# Side-chain swaps in a minibinder against ImmR

An arginine on a helix of ImmR, an HTH-type transcriptional regulator from Clostridium, offered a long, positively charged side chain to a 66-residue minibinder. Around it lay other charged and polar residues and a more hydrophobic patch of isoleucine and tyrosine. All structures and outcomes here were computed, with no assay behind them.

Target sequence: MLFHERLKGLREDKDLTQQEVAEALHIERNTLSGYEIGYREPNLDMLVKIADYFDTTLDYLLCRTSLKVSFSKLYKKNKNE

Starting binder: MSDFELLRQAFLEVLGEVDEEVIASAMRRLRNNGSGFRAASLALDELGLSDDDYDEVLTRFVEARQ

A model of the two together, with the target as the first chain:
């Protein structure tokens, strides 16, 4: 599994168009398409924005794990200490 | 082979035979926006392609351009 494949899957799993996600991230549609086809890679700031938008971990987004968990739920659990 | 010819070829490979006027319109947009990935992407934006077709045309364009 590659980053560009994982990103496309996250968008498609939510039934979102490239235009809708690009608008939410404040980027052009062609930039998002470039990420999804592997033509370009987002910088670190954009990776965090993408992960936040999909409410996922960077480990999942960057294909270090297949465990799909909600970042906000993980953060909320840990914050109770 | 020019970006014009590469994009036209990629377009036809993915979408098959299309109205020549549609192709001509896309190619005019390409010339107006220059060259490269962004210009090719902008040429396709108003054609109503699905995200999958849009990405497939651009993938072939990038691969052929190398």
């Amino acid at each position: 599994m590659l980053f560009h494949e994982r990103l496309k899957g996250l968008r498609e799993d939510k039934d979102l168009t490239q235009q809708e996600v690009a608008e939410a991230l404040h980027i052009e549609r062609n930039t998002l398409s470039g990420y999804e086809i592997g033509y370009r890679e987002p910088n670190l700031d954009m990776l965090v924005k993408i992960a936040d938008y999909f409410d996922t971990t960077l480990d999942y987004l960057l294909c270090r794990t297949s465990l799909k968990v909600s970042f906000s739920k993980l953060y909320k659990k840990n914050k109770n200490e | 082979m020019s970006d014009f010819e590469l994009l036209r070829q990629a377009f036809l490979e993915v979408l098959g035979e299309v109205d020549e006027e549609v192709i001509a319109s896309a190619m005019r947009r390409l010339r107006n926006n220059g060259s490269g990935f962004r210009a090719a992407s902008l040429a396709l934006d108003e054609l109503g392609l699905s995200d999958d077709d849009y990405d497939e045309v651009l993938t072939r364009f990038v691969e052929a351009r190398q």

The binder met the target through helices 3 and 4. Its D45 and D51 formed salt bridges with target R29, while its F37 and V62 rested against target Y39. Each mutant was built from, and compared with, the best design at that point, called the current lead.

## R38->K and D51->S

When R38->K and D51->S were introduced, predicted binding declined sharply, and the complex could not be modelled reliably. On helix 3, R38 had paired with target E28. On helix 4, D51 had formed salt bridges with target R11 and R29 and a hydrogen bond to the backbone of Q18. Serine is too short and uncharged to do the same work, though the swaps' effects could not be separated.

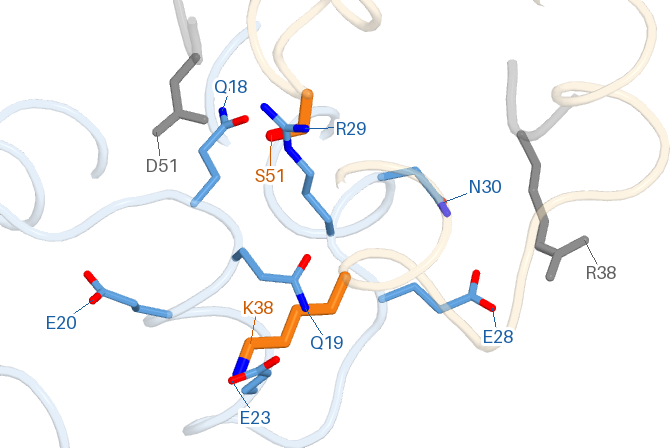
R38->K and D51->S, overlaid on the earlier pose near target Q18, E28 and R29, with old side chains gray, new ones orange and target residues blue. These views use one predicted model apiece and draw its polar contacts as dashes; the discussion ignores those that don't recur across predictions.

## L58->E

L58->E rendered the binder far less sticky in the prediction, leaving its placement uncertain. This helix 4 leucine had only grazed target S33 and I37. A carboxylate may have been poorly accommodated beside the hydrophobic isoleucine.

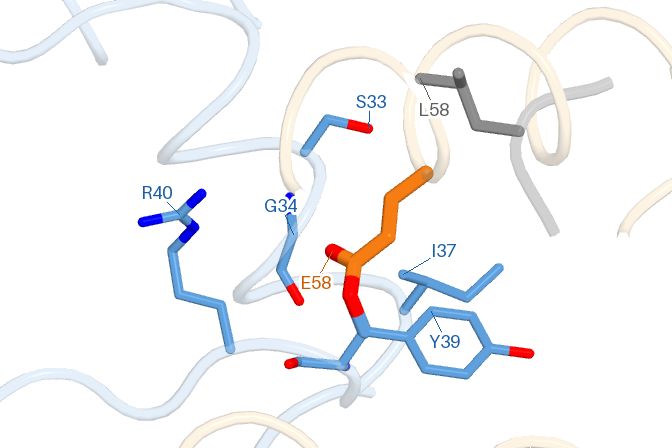
L58->E near target S33, I37 and Y39.

## Y54->R

For Y54->R, the verdict was likely no change in binding, and the tyrosine was kept. Its ring, on helix 4, had lain against target R29 and S33. The arginine still touched R29 but brought positive charges together. Binder D51 lost its salt bridge to R29, and F37 and S41 left target N30; in exchange, F37 reached S33 and S41 hydrogen-bonded to R29. These shifts apparently balanced out.

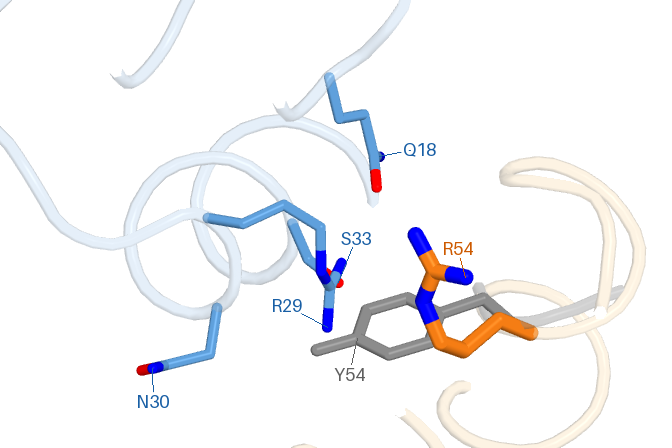
Y54->R beside target R29, N30 and S33.

## R38->K and L49->F

The mutant with R38->K and L49->F probably bound much less strongly. The lysine gave up the salt bridge to target E28 and merely brushed E28 and N30. In the binder's loop, L49 had lightly touched target R29, whereas phenylalanine made no consistent contact. Either swap could have been responsible.

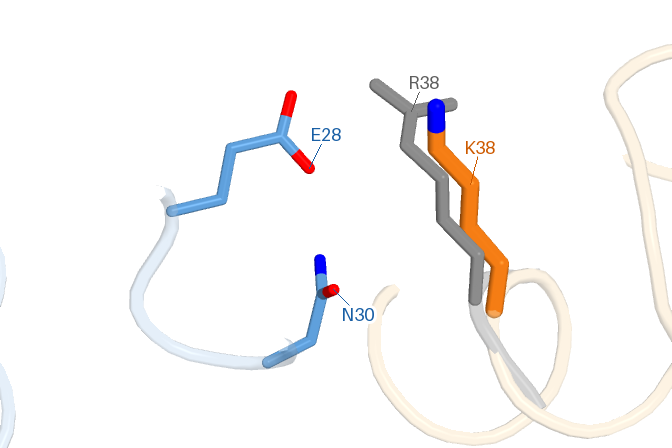
R38->K near target E28 and N30.

## L58->I

In terms of binding, L58->I presumably made the binder far inferior to the current lead, and no dependable complex emerged. Leucine's faint contacts with target S33 and I37 did not explain this. Since hydrophobic isoleucine fared as badly as glutamate, leucine's shape may have mattered, perhaps for the seating of helix 4.

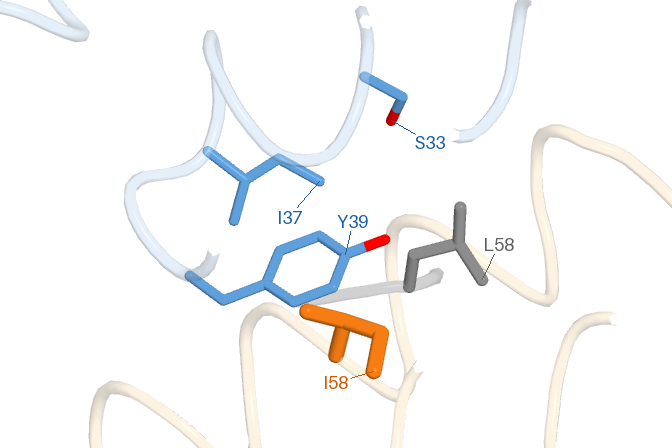
L58->I near target S33, I37 and Y39.

## S41->I

The binder with S41->I was predicted to underperform the current lead by a wide margin, with no clear binding arrangement. The small serine on helix 3 had sat against target N30. A bulky, branched side chain probably crowded that polar neighbour.

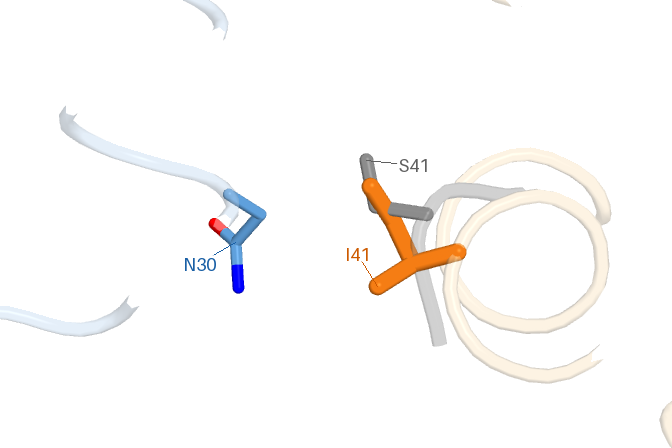
S41->I, overlaid on the earlier pose beside target N30.

## F37->T and D52->N

With F37->T and D52->N in place, computed binding fell steeply and the binder's position became unreliable. The F37 ring on helix 3 had covered target N30, G34, I37 and Y39, a surface too broad for threonine. On helix 4, D52 had paired with target K8 while lying near the similarly charged E12. Asparagine would remove attraction and repulsion together, and neither swap could be singled out.

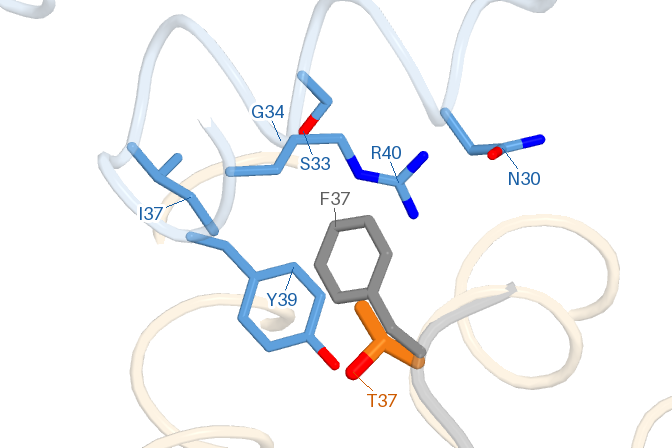
F37->T, overlaid on the earlier pose near target N30, G34, I37 and Y39.

## D45->L and D52->A

D45->L and D52->A left the modelled binder much less sticky and without a well-defined position. D45 on helix 3 had formed a salt bridge with target R29, and D52 with K8. Nonpolar replacements could offer these basic residues no charge partner, a plausible cost whose division between the swaps remained unknown.

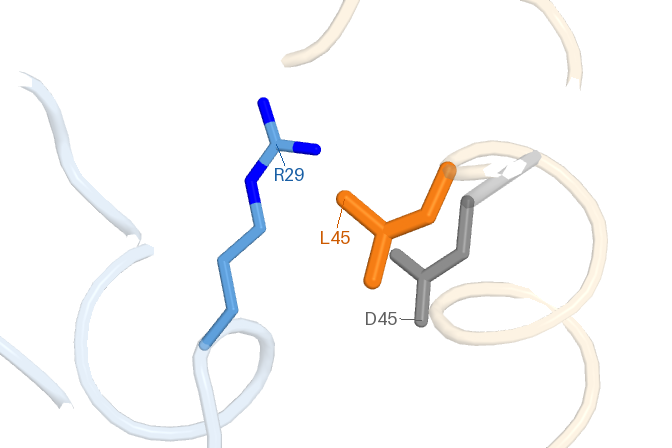
D45->L, overlaid on the earlier pose beside target R29.

## F37->L and V62->F

For F37->L and V62->F, the forecast was much worse binding, with no trustworthy complex. Both original residues had leaned on target Y39, from helices 3 and 4 respectively. Leucine lacks the flat face of a ring, while phenylalanine needs more room than valine, so either may have spoiled the fit.

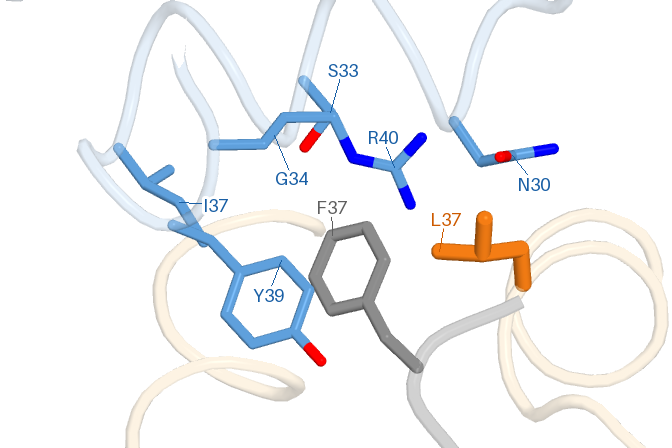
F37->L, overlaid on the earlier pose near target G34, I37 and Y39.

## D45->E

The D45->E mutant probably bound far less strongly, and its orientation could not be established. Glutamate kept the charge with which D45 had engaged target R29 but added a methylene group. Charge alone was therefore insufficient, and the extra length may have been awkward in this space.

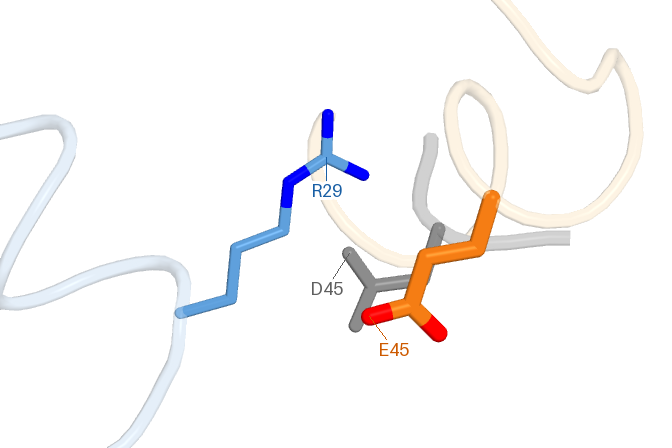
D45->E, overlaid on the earlier pose beside target R29.

## D55->N and E63->V

D55->N with E63->V presumably made the binder superior to the current lead, and both swaps were carried forward. On helix 4, D55 had hydrogen-bonded to target Q18 and S33 and touched I37, but lay near the negative E36. Asparagine preserved those contacts and, because its amide can donate a hydrogen bond, also bonded to E36. Position 63, on the same helix, had no lasting target contact before or after. Turning repulsion into a hydrogen bond was the likelier explanation, although D55->N was never tested alone.

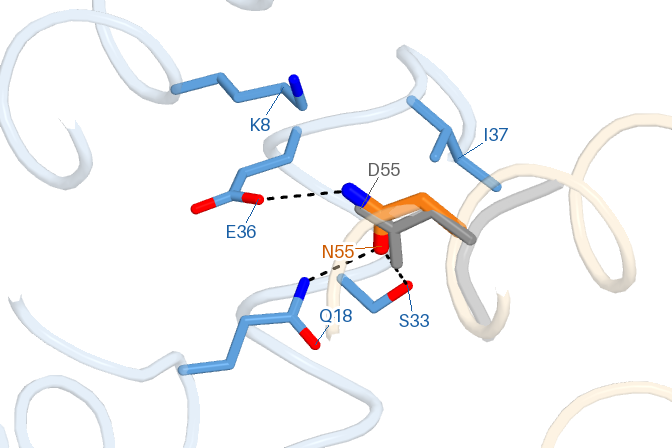
D55->N among target Q18, S33, E36 and I37.

## F37->V and D45->S

The binder with F37->V and D45->S was expected to fall far short of the current lead. Valine reached only target Y39, giving up the ring's contacts with N30, G34 and I37. Serine merely skimmed target R29, where aspartate had formed a salt bridge. Both swaps thinned the helix 3 interface, and either may have contributed.

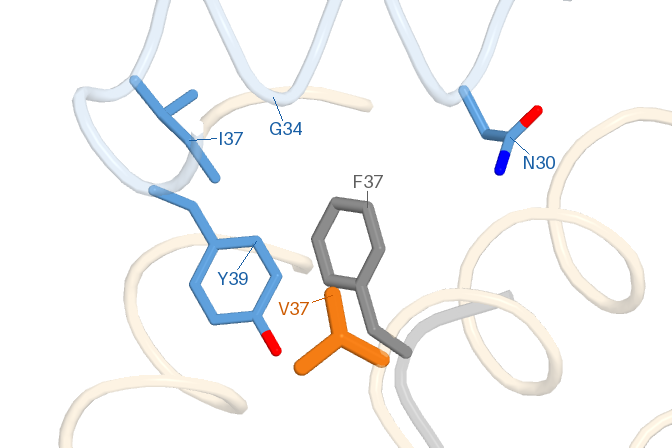
F37->V near target N30, G34, I37 and Y39.

## R38->Q and N55->L

When R38->Q and N55->L entered the current lead, predicted binding dropped greatly and no credible complex remained. Glutamine removed the charge that had paired with target E28. Leucine resembles asparagine in outline but cannot hydrogen-bond to target Q18, S33 or E36. That mismatch was a plausible cause, though it was not isolated.

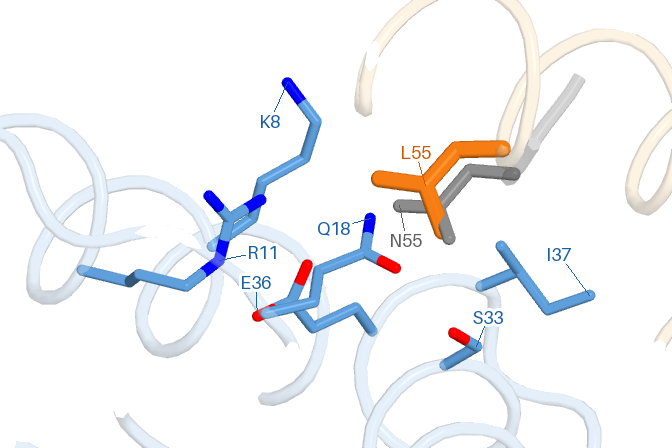
N55->L near target Q18, S33, E36 and I37.

## F11->M and L30->S

F11->M and L30->S rendered the binder stickier in the prediction, and this mutant became the current lead. Neither position, on binder helices 1 and 2 respectively, made persistent contact with the target before or after. The contacts thus gave no explanation; an adjustment within the binder's own fold was one possibility.

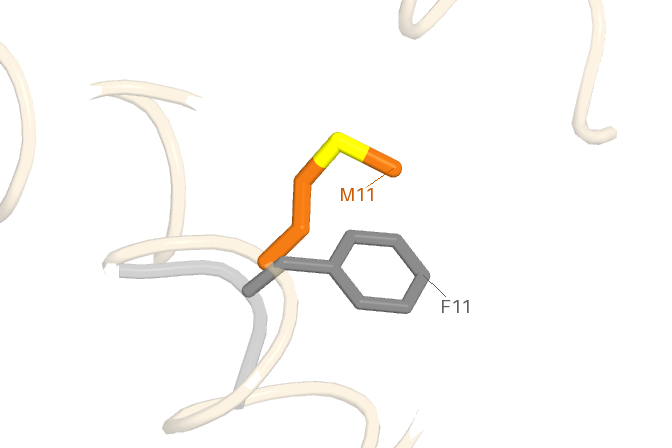
F11->M, with no target residue close enough to be drawn.

## N32->D

For N32->D, the expectation was unchanged binding, and the swap was not retained. Neither the amide nor the acid at this helix 2 position engaged the target consistently. Binder S41 gained a hydrogen bond to target N30, without evident benefit.

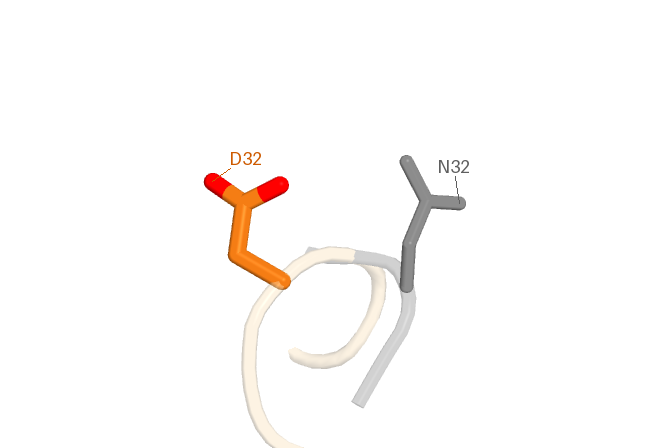
N32->D, with no target residue near enough to appear.

## F37->H and N55->F

The mutant with F37->H and N55->F probably bound much less strongly, and its docking was unresolved. Histidine offered a smaller, more polar ring to the surface around target G34, I37 and Y39. Phenylalanine brought bulk and no hydrogen bonding to the polar cluster of target Q18, S33 and E36. Either change could have unsettled the interface.

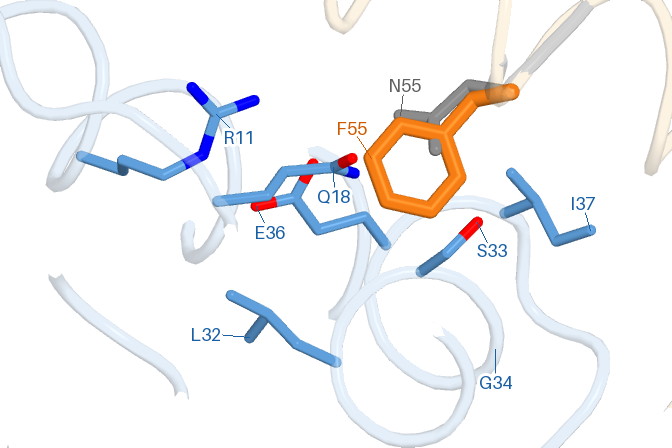
N55->F, overlaid on the earlier pose near target Q18, S33, E36 and I37.

## S41->Q

S41->Q presumably made the binder far inferior to the current lead. Glutamine stayed against target N30 and added a hydrogen bond to its backbone. However, binder F37 lost contact with N30 and G34, and the backbone of binder L49 lost a hydrogen bond to target R29. As with isoleucine, a larger residue here seemed to interfere with close approach.

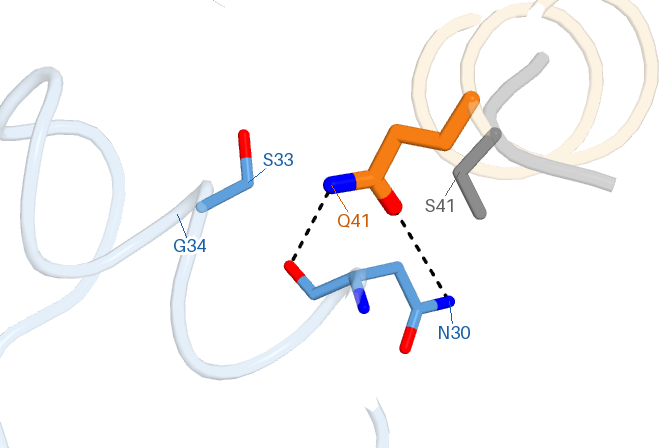
S41->Q near target N30, S33 and G34.

## R38->Y

The binder with R38->Y was predicted to outbind the current lead, and the swap was kept. Tyrosine gave up the salt bridge to target E28 and only brushed N30. Binder S41 gained a hydrogen bond to N30, while F37 lost contact with target I37 and D45 lost its salt bridge to R29. These contacts did not readily explain the gain, since the same S41 bond had appeared with N32->D to no effect. The E28 pairing was evidently dispensable, so its loss alone was unlikely to explain the earlier lysine and glutamine mutants.

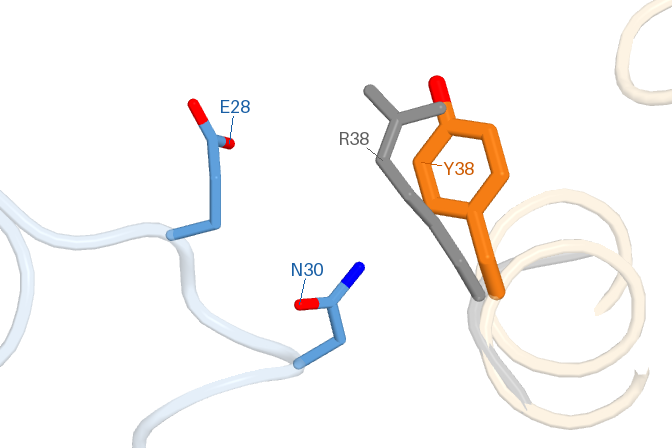
R38->Y near target E28 and N30.

## The final design

The best design combined F11->M, L30->S, R38->Y, D55->N and E63->V. It was predicted to bind far better than the starting binder, through a confidently modelled interface.

Final binder: MSDFELLRQAMLEVLGEVDEEVIASAMRRSRNNGSGFYAASLALDELGLSDDDYNEVLTRFVVARQ

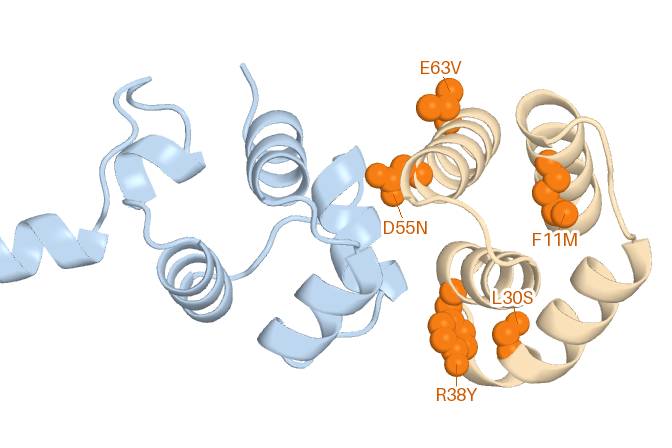
The final complex, with the target pale blue, the binder pale orange and side chains that differ from the start as orange spheres.

## What the predictions favored

On binder helix 3, the predictions favored phenylalanine at 37, spread over target N30, G34 and Y39, and a small serine at 41 against N30. Tyrosine was preferred to arginine at 38. Aspartate at 45 was preferred to glutamate, even though its salt bridge did not persist.

On helix 4, they favored acids at 51 and 52, facing target R11 and R29, and K8, respectively, and a neutral amide at 55 bonding to Q18, S33 and E36. Leucine at 58 and valine at 62 suited the edge near target I37 and Y39. Position 54 accepted tyrosine or arginine against target R29, which the loop backbone at binder L49 also held.

The changes to avoid were added bulk at 41, glutamate or isoleucine at 58, and a longer acid at 45. Smaller or more polar residues at 37, hydrophobic residues at 55 and loss of charge at 51 or 52 also accompanied much weaker predicted binding, although that evidence came only from paired swaps.